# Reading a nanobody interface, variant by variant

The target is a DUF1659 domain-containing protein from Acetomicrobium, possibly a single domain of it.

Target sequence: MAVYQPIASRLTLRLQTGADEWGKPKLKSKSIAGVDVGADASDVLTVAQAIASLLPYGLVEAQKVDTDRIA

Starting nanobody, numbered sequentially along the chain: QVQLVESGGGLVQAGGSLRLSCTASGRTSDLIIMAWFRQAPGKERDRVSAIVTGNGYTWYHDSVKGRFTISRDNAKNTVYLQMNSLKPEDTAVYYCAAVTLRRLLRGSAYQYWGQGTQVTVSS

Structure prediction before any mutation:
């Protein structure tokens, strides 16, 4: 029986860098590799907020992006 | 090196309040997250609340939302946990923890820990 085997996780910050002339937000992503594949969501969110606090942008959302091997 | 010292624990009746304090000393300028954990006998240590020092973002475990408030006094390098409407299940040793940005970027473990302060809530 095949299973997903977690091999890596990244934290991606979705950051608002501005708005266009119609008020639609402009976004960019900043990713940090090396997140524990089993990390708890509340811990990851706190980490994301800590990193975002050092940037001149507002944090729109945080994403944990997982890579699994299928074997 | 950073040292964390908790205070404010004690015995209180259900429905009562306590305020815990955690004072950081040493090389505190690099601390980016400070948090409160608790550990009841026979249970694992759980994060109760956290605060990001840079922007003031706060997080609360669902079991304490609306009852506990974390705050920080930047001038004193002190973090507080105001605990209201205490319940017997809040009985635990409460630990202050902190982490630097550099350690956070290499892993997710909190780097510094206090000795803990006992909170006992009687029914």
């Amino acid at each position: 029986m095949a299973v997903y085997q977690p091999i890596a996780s990244r934290l991606t910050l979705r950051l608002q860098t501005g708005a266009d002339e119609w008020g639609k937000p402009k976004l960019k992503s900043k990713s940090i590799a090396g997140v524990d594949v089993g990390a708890d969501a509340s811990d990851v969110l706190t980490v994301a907020q800590a990193i975002a606090s050092l940037l001149p942008y507002g944090l729109v959302e945080a994403q944990k992006v997982d890579t699994d091997r299928i074997a | 090196q950073v040292q964390l010292v908790e205070s404010g624990g004690g015995l209180v009746q259900a429905g009562g309040s306590l305020r815990l304090s955690c004072t950081a000393s040493g090389r505190t300028s690099d601390l980016i997250i400070m948090a409160w954990f608790r550990q009841a006998p026979g249970k694992e240590r759980d994060r109760v609340s956290a605060i990001v020092t840079g922007n003031g973002y706060t997080w609360y475990h669902d079991s304490v939302k609306g009852r506990f408030t974390i705050s920080r006094d930047n001038a004193k390098n002190t973090v507080y946990l105001q605990m209201n409407s205490l319940k017997p299940e809040d009985t635990a040793v409460y630990y202050c923890a902190a982490v630097t940005l550099r350690r956070l970027l290499r892993g997710s473990a909190y780097q510094y820990w206090g000795q803990g302060t006992q909170v006992t809530v009687s029914s």

All structures and outcomes here are computed predictions, plausible but untested by experiment.

## 1. What do polar side chains do at CDR2 positions 52 and 59?

The variant is V52->H + W59->T. In the starting nanobody, our first baseline, V52 rests against Q49 and A50 in a target helix, and W59 lies against the target's S42.

The variant is predicted to bind more weakly, so the baseline stays. The model cannot place it reliably. Histidine may be too bulky and polar for the spot over A50, though the loss of tryptophan could also contribute.

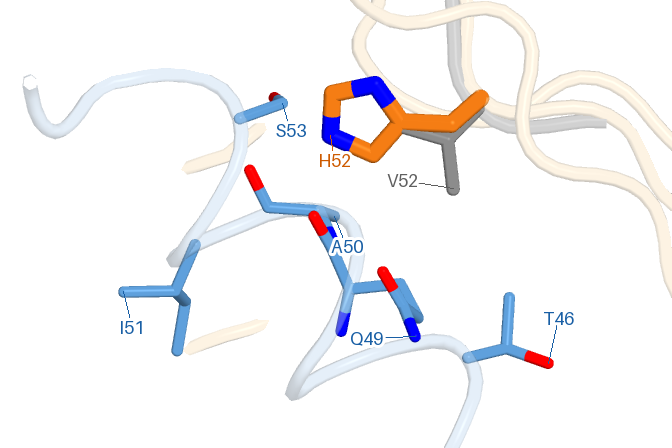
V52->H, laid onto the baseline's pose near target T46, Q49 and A50, with the old side chain in gray, the new one in orange and target residues in blue. The close-ups each come from a single predicted structure, whose polar contacts are dashed; some don't hold up in repeat predictions, and the text doesn't count them.

## 2. How does an amide at 59 fare with a charge reversal in CDR3?

W59->N + R102->E replaces the ring lying against the target's S42 and flips the charge of a CDR3 residue that has no lasting target contact.

This pair is predicted to improve binding and becomes the baseline. N59 hydrogen-bonds to the target's T46, while the nanobody's framework R47 gives up its hydrogen bonds to T46 and the S42 backbone. E102 stays off the target. An amide is a natural partner for a threonine hydroxyl, but either mutation could be responsible.

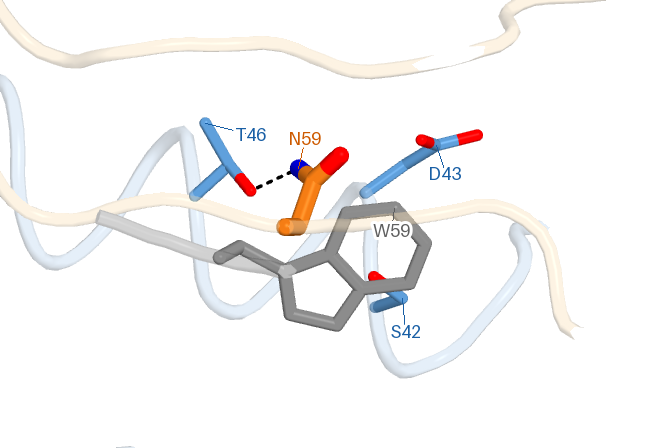
W59->N beside target S42, D43 and T46.

## 3. What happens when positions 33 and 57 shrink?

I33->V + Y57->S trims two side chains facing the helix. In CDR1, I33 touches the target's T46 and A50, and in CDR2, Y57 covers L45, T46 and Q49.

The pair is expected to reduce affinity sharply and is dropped. No dependable pose emerges. Valine is a carbon shorter than isoleucine and serine lacks tyrosine's ring, so lost packing is the likely cause.

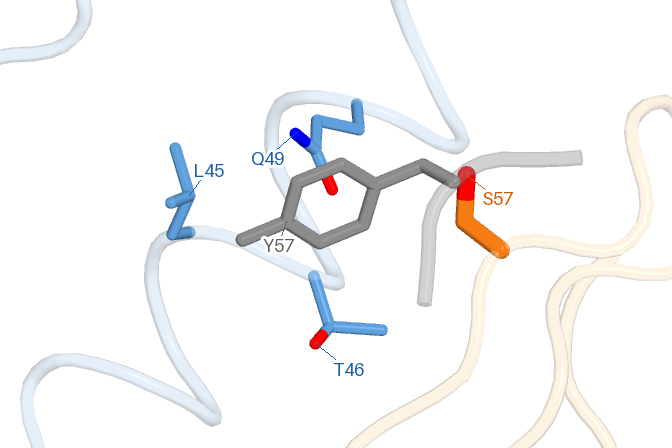
Y57->S beside target L45, T46 and Q49.

## 4. What does a proline do in CDR1?

The mutations are I32->P + T58->S. The nanobody's I32 sits against the target's A50 and L54, while T58 in CDR2 has no regular partner on the target.

The variant is predicted to bind more tightly, and both mutations carry forward. Neither new residue holds a steady contact, but others shift. Nanobody I33 and L101 now reach the target's V47 and V52 reaches T46, while L101 leaves L54 and L105 leaves I51. Proline restricts the backbone and may help seat the loops around T46 and V47, although its effect is not separated from that of S58.

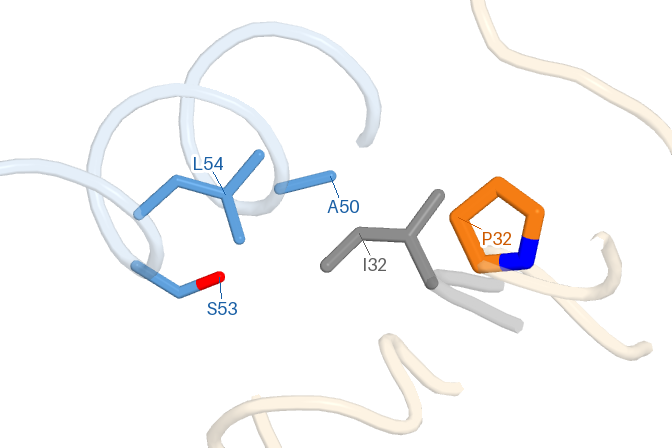
I32->P near target A50, S53 and L54.

## 5. How do polar residues fare around the target's V47?

I33->R + L104->S changes two hydrophobic residues. I33 lies across the target's T46, V47 and A50, and L104 in CDR3 meets D43 and V47.

Binding is predicted to be much weaker, and the baseline is unchanged. The model finds no convincing arrangement. Arginine probably brings a charge that is costly to bury here, and serine would leave V47 less covered.

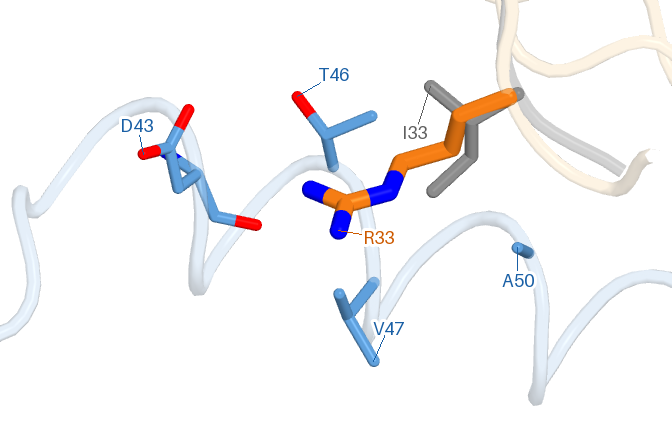
I33->R, laid onto the baseline's pose near target D43, T46, V47 and A50.

## 6. What follows from restoring tryptophan and reshaping a leucine?

N59->W + L101->I brings back the original residue at 59 and moves a side-chain branch in CDR3. N59 hydrogen-bonds to the target's T46, and L101 touches V47.

Predicted binding is about the same, so the baseline keeps N59 and L101. W59 returns to the target's S42, and I101 settles against A50 and I51. Both positions may tolerate some variety, or a gain at one may offset a loss at the other.

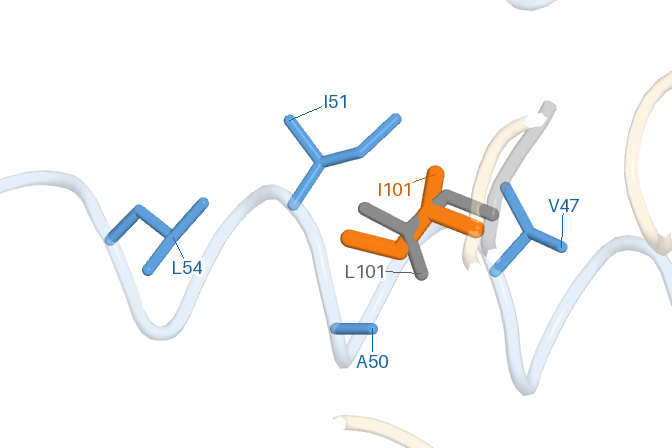
L101->I among target V47, A50, I51 and L54.

## 7. What about CDR3 residues that sit off the target?

R103->P + S108->G + A109->S alters three nanobody residues, none of them in sustained contact with the target.

The trio is expected to enhance affinity and becomes the new baseline. The new residues also stay off the target, but the nanobody's R106 now hydrogen-bonds to the backbone of the target's A33 and rests against G34. Proline limits backbone angles and glycine widens them, so the loop may now present R106 better. No single mutation can be credited.

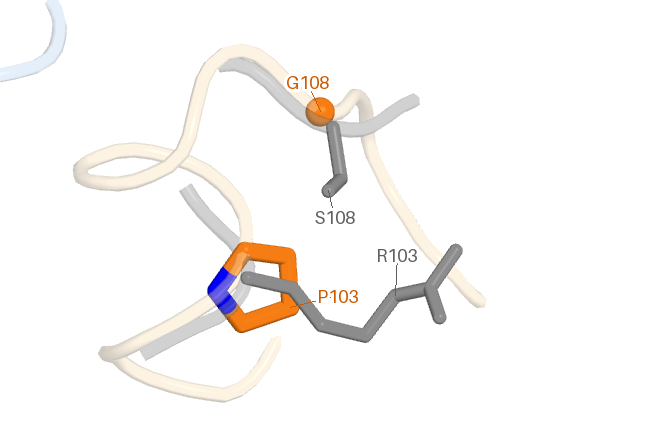
R103->P and S108->G, with no target residue close enough to be drawn.

## 8. What do aromatic rings do at 32, 101 and 105?

This variant is P32->F + L101->Y + L105->F. P32 only grazes the target's A50, and L101 touches V47. L105 nestles among the target's V35, V44 and V47, and its backbone hydrogen-bonds to that of D36.

The rings are predicted to impair binding severely and are not kept. The variant has no trustworthy pose. Crowding is a reasonable guess, since a space that fits leucine need not accept a wider, rigid ring.

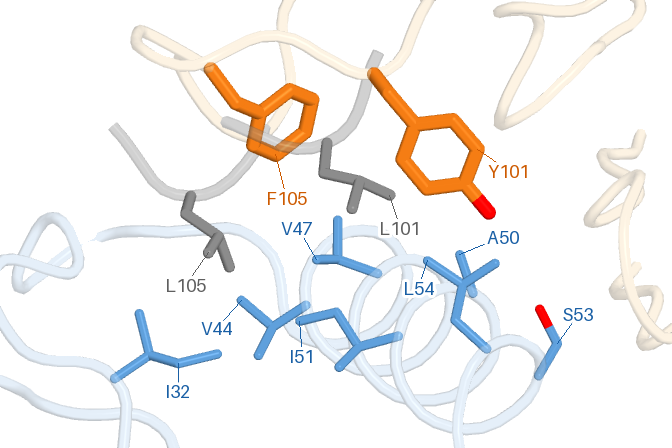
L105->F and L101->Y, laid onto the baseline's pose near target V44, V47, A50 and I51.

## 9. What if tyrosine shifts from 57 to 52 and CDR3 gains an acid?

In V52->Y + Y57->S + Y110->D, the old V52 touches the target's T46, Q49 and A50. Y57 covers L45, T46 and Q49, and Y110 just brushes D43.

The variant is predicted to bind far more weakly and is set aside. It docks differently, with Y52 against the target's K30 and L55, D110 against T46 and A50, and S57 without a steady contact. A large residue at 52 and a small one at 57 probably spoil the original fit to the helix.

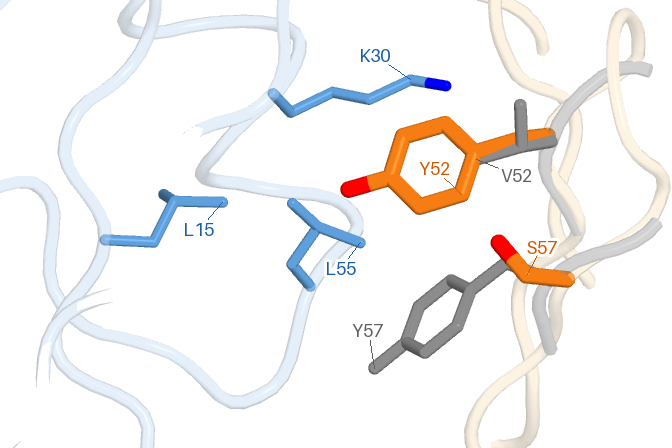
V52->Y and Y57->S near target L15, K30 and L55, with the baseline laid onto the variant's pose.

## 10. How does shrinking 33 and 57 play out on the current baseline?

I33->V + Y57->S repeats variant 3 with the loop changes in place. I33 now spans the target's T46, V47 and A50, and Y57 still covers L45, T46 and Q49.

Again the pair is expected to reduce affinity greatly, and the baseline holds. This time there is a pose to inspect: V33 keeps only T46, and S57 only Q49. Nanobody V52 also loses T46, and L105 loses V35 and V44. Framework R47 gains hydrogen bonds and packing with the target's S42, but these apparently cannot replace the hydrophobic contact.

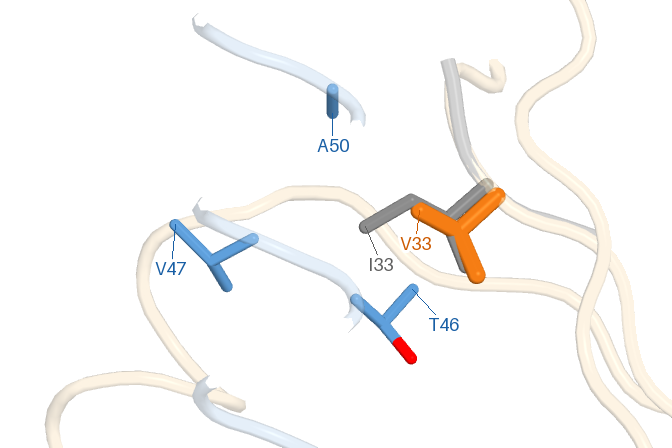
I33->V beside target T46, V47 and A50.

## 11. What comes of moving bulk from 105 to 107?

L105->A + G107->Y shortens the leucine lying among the target's V35, V44 and V47, and adds a ring where glycine skims D36.

This is predicted to impair binding, so it is not adopted. A105 keeps the backbone hydrogen bond to D36 and the contact with V47, but loses V35 and V44. Y107 finds no stable partner. Nanobody L101 gains the target's I51, while R106 loses its hydrogen bonds to the A33 and G34 backbone. Alanine probably underfills the space, and replacing glycine may also distort the loop.

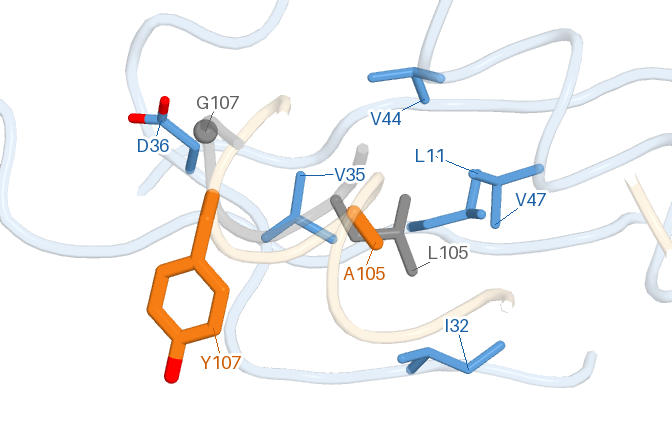
L105->A and G107->Y near target V35, D36, V44 and V47.

## 12. What if a polar site turns aromatic and a hydrophobic one turns polar?

The pair is N55->Y + L105->N. In CDR2, N55 hydrogen-bonds to the backbone and side chain of the target's Q49 and touches S53. L105 sits among the three target valines.

Much weaker binding is predicted, and the baseline stands. The model cannot settle on a placement. Tyrosine is unlikely to reproduce the short amide's hydrogen bonds, and asparagine at 105, though near leucine in size, would put polar atoms against hydrocarbon.

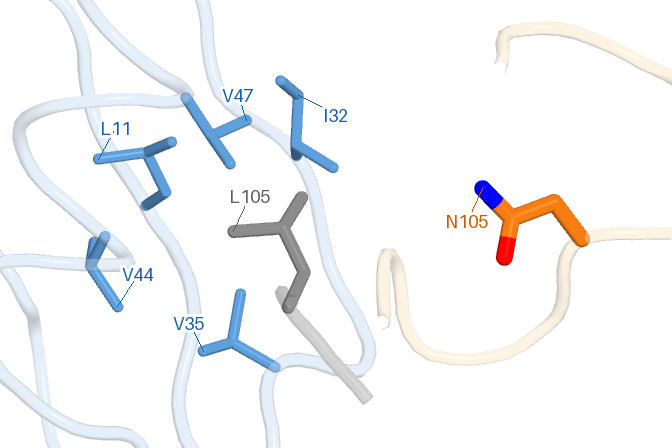
L105->N, laid onto the baseline's pose near target V35, V44 and V47.

## 13. What happens without the polar groups at 55 and 106?

N55->L + R106->G changes the nanobody residues that hydrogen-bond to the target's Q49 and to the backbone of its A33 and G34.

The variant is predicted to bind much more weakly and goes no further. It takes a different pose, with L55 against the target's K30 and G106 only glancing off D43. Neither replacement offers a side-chain hydrogen bond, which suggests that one or both original residues help orient the nanobody.

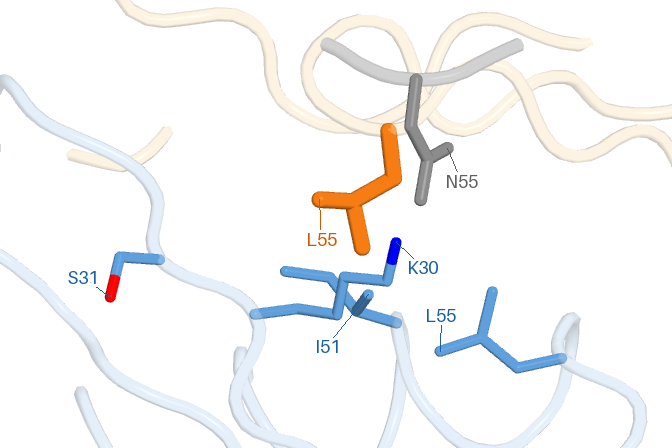
N55->L near target K30, S31, I51 and L55, with the baseline laid onto the variant's pose.

## 14. How do a reworked CDR2 and an acid at 106 fare together?

Y57->M + N59->S + R106->E replaces the ring over the target's L45, T46 and Q49, the amide bonded to T46, and the arginine at A33 and G34.

The combination is expected to reduce affinity steeply and is discarded. It yields no reliable pose. Methionine lacks tyrosine's flat face, and serine may fall short of T46. Glutamate could also be repelled by the target's D36 and D43.

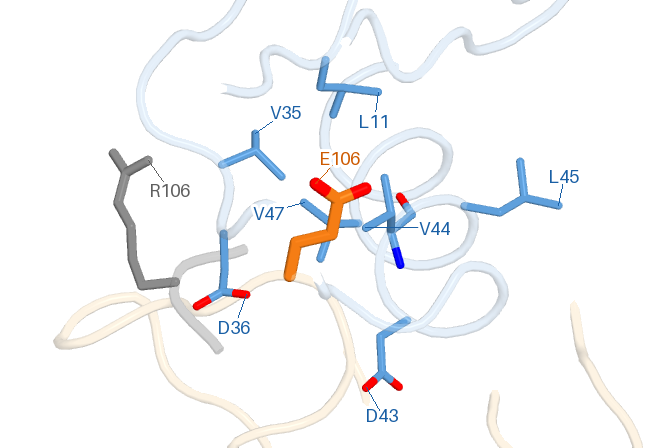
R106->E, laid onto the baseline's pose near target V35, D36 and D43.

## 15. What does redistributing bulk around V47 do?

I33->W + L104->A + R106->K enlarges the residue on the target's T46, V47 and A50, and shrinks the one on D43 and V47. It also swaps arginine for lysine beside A33 and G34.

These mutations are predicted to impair binding heavily, leaving the baseline in place. The docking is too uncertain to read. Tryptophan may crowd the helix while alanine leaves a gap, and keeping a positive charge at 106 does not rescue the combination.

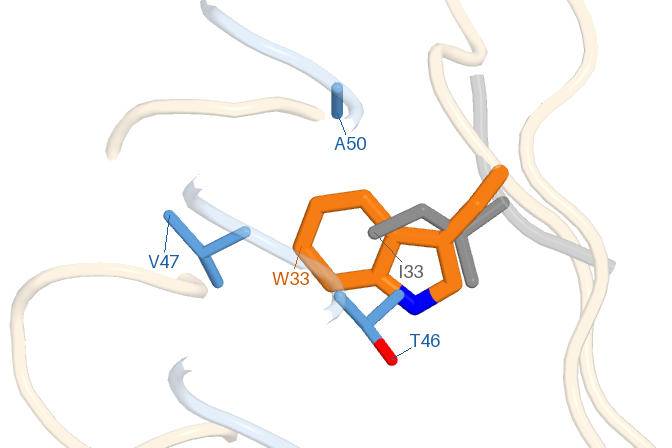
I33->W beside target T46, V47 and A50.

## 16. How does arginine fare at 57 and 105?

Y57->R + L105->R puts positive charges where tyrosine covers the target's L45, T46 and Q49 and leucine meets V35, V44 and V47.

Far weaker binding is predicted, and neither mutation is retained. No credible pose appears. Although the target has aspartates nearby, these side chains mostly face uncharged surface, where burying arginine is probably costly.

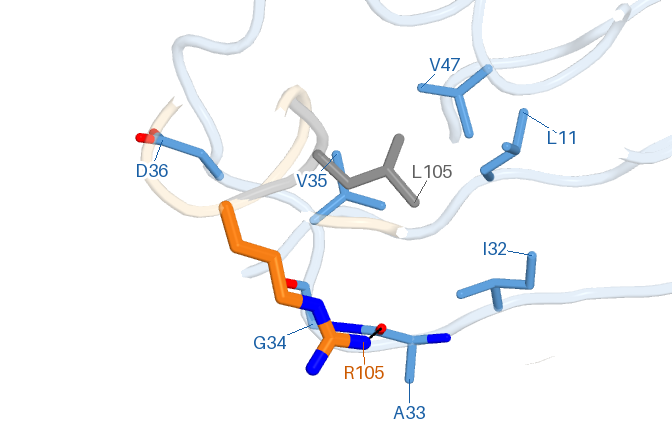
L105->R near target V35, D36 and V47.

## 17. What do rings at 33 and 105 do alongside an amide at 106?

The variant is I33->H + L105->F + R106->N. I33 and L105 both touch the target's V47, along with T46 and A50 or V35 and V44 respectively. R106 bonds to the A33 and G34 backbone.

It is expected to reduce affinity by a wide margin, so the baseline remains. With no well-defined pose, the reasons are tentative: the rings may fit poorly where branched aliphatic chains sat, and asparagine has much less reach than arginine.

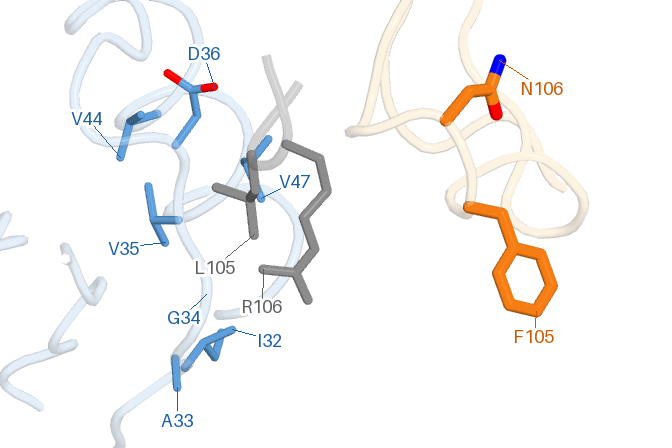
L105->F and R106->N, laid onto the baseline's pose near target A33, G34, V35, V44 and V47.

## 18. What do an amide at 104 and an acid at 106 do?

L104->N + R106->E changes the leucine against the target's D43 and V47 and the arginine bonded to A33 and G34.

The pair is predicted to bind much more weakly and is not carried forward. Its position on the target is unresolved. Asparagine is likely a poor cover for V47, and glutamate's side chain cannot donate hydrogen bonds to backbone carbonyls as arginine's can.

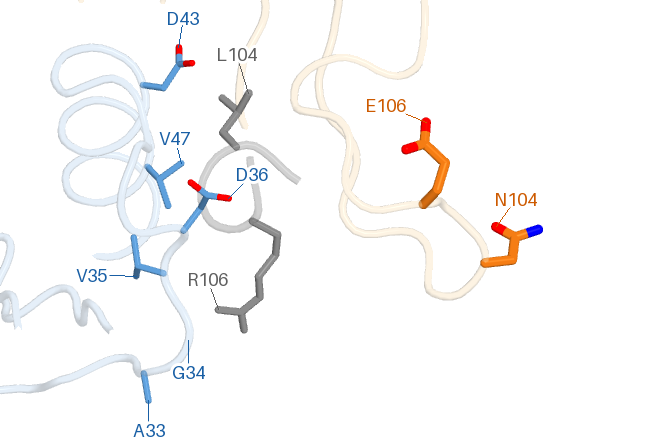
R106->E and L104->N, laid onto the baseline's pose near target A33, G34, D36, D43 and V47.

## What does this target want from a binder?

The best design is variant 7, carrying I32->P + T58->S + W59->N + R102->E + R103->P + S108->G + A109->S. It is predicted to bind far more tightly than the starting nanobody, though its modelled interface is only moderately certain.

Final sequence: QVQLVESGGGLVQAGGSLRLSCTASGRTSDLPIMAWFRQAPGKERDRVSAIVTGNGYSNYHDSVKGRFTISRDNAKNTVYLQMNSLKPEDTAVYYCAAVTLEPLLRGGSYQYWGQGTQVTVSS

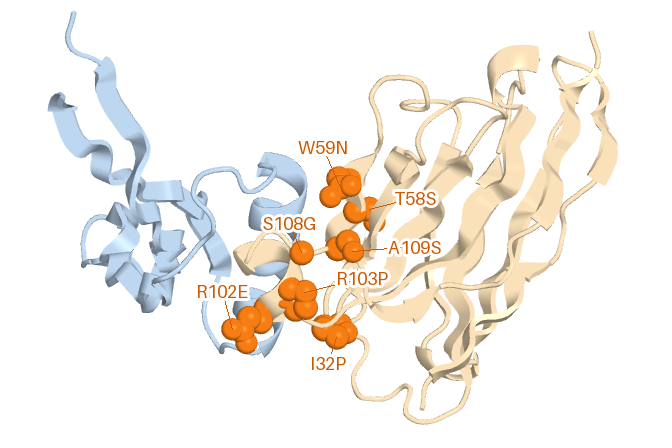
The final complex, with the target in pale blue, the nanobody in pale orange and side chains that differ from the start as orange spheres.

The predictions favor a closely fitted hydrophobic center. Nanobody I33, L101, L104 and L105 surround the target's V47, with L105 also reaching V35 and V44 and making a backbone hydrogen bond to D36. These positions appear to want medium-sized aliphatic side chains. Along the helix, the predictions favor a compact V52 over A50 and the broad ring of Y57 across L45, T46 and Q49.

Around that center, they favor specific polar partners: nanobody N55 for the target's Q49, and R106 for the A33 and G34 backbone. Framework R47, never mutated, forms salt bridges with the target's D40 and D43. N59 bonds to T46, though tryptophan there, paired with isoleucine at 101, does about as well.

The changes to avoid are charges, polar groups or large rings in the aliphatic center, trimming I33, Y57, L104 or L105, and replacing N55 or R106. Because every variant combines mutations, these are patterns and not isolated effects. The predicted gains come mostly with changes to loop residues that hardly touch the target, perhaps because they help position the residues that do.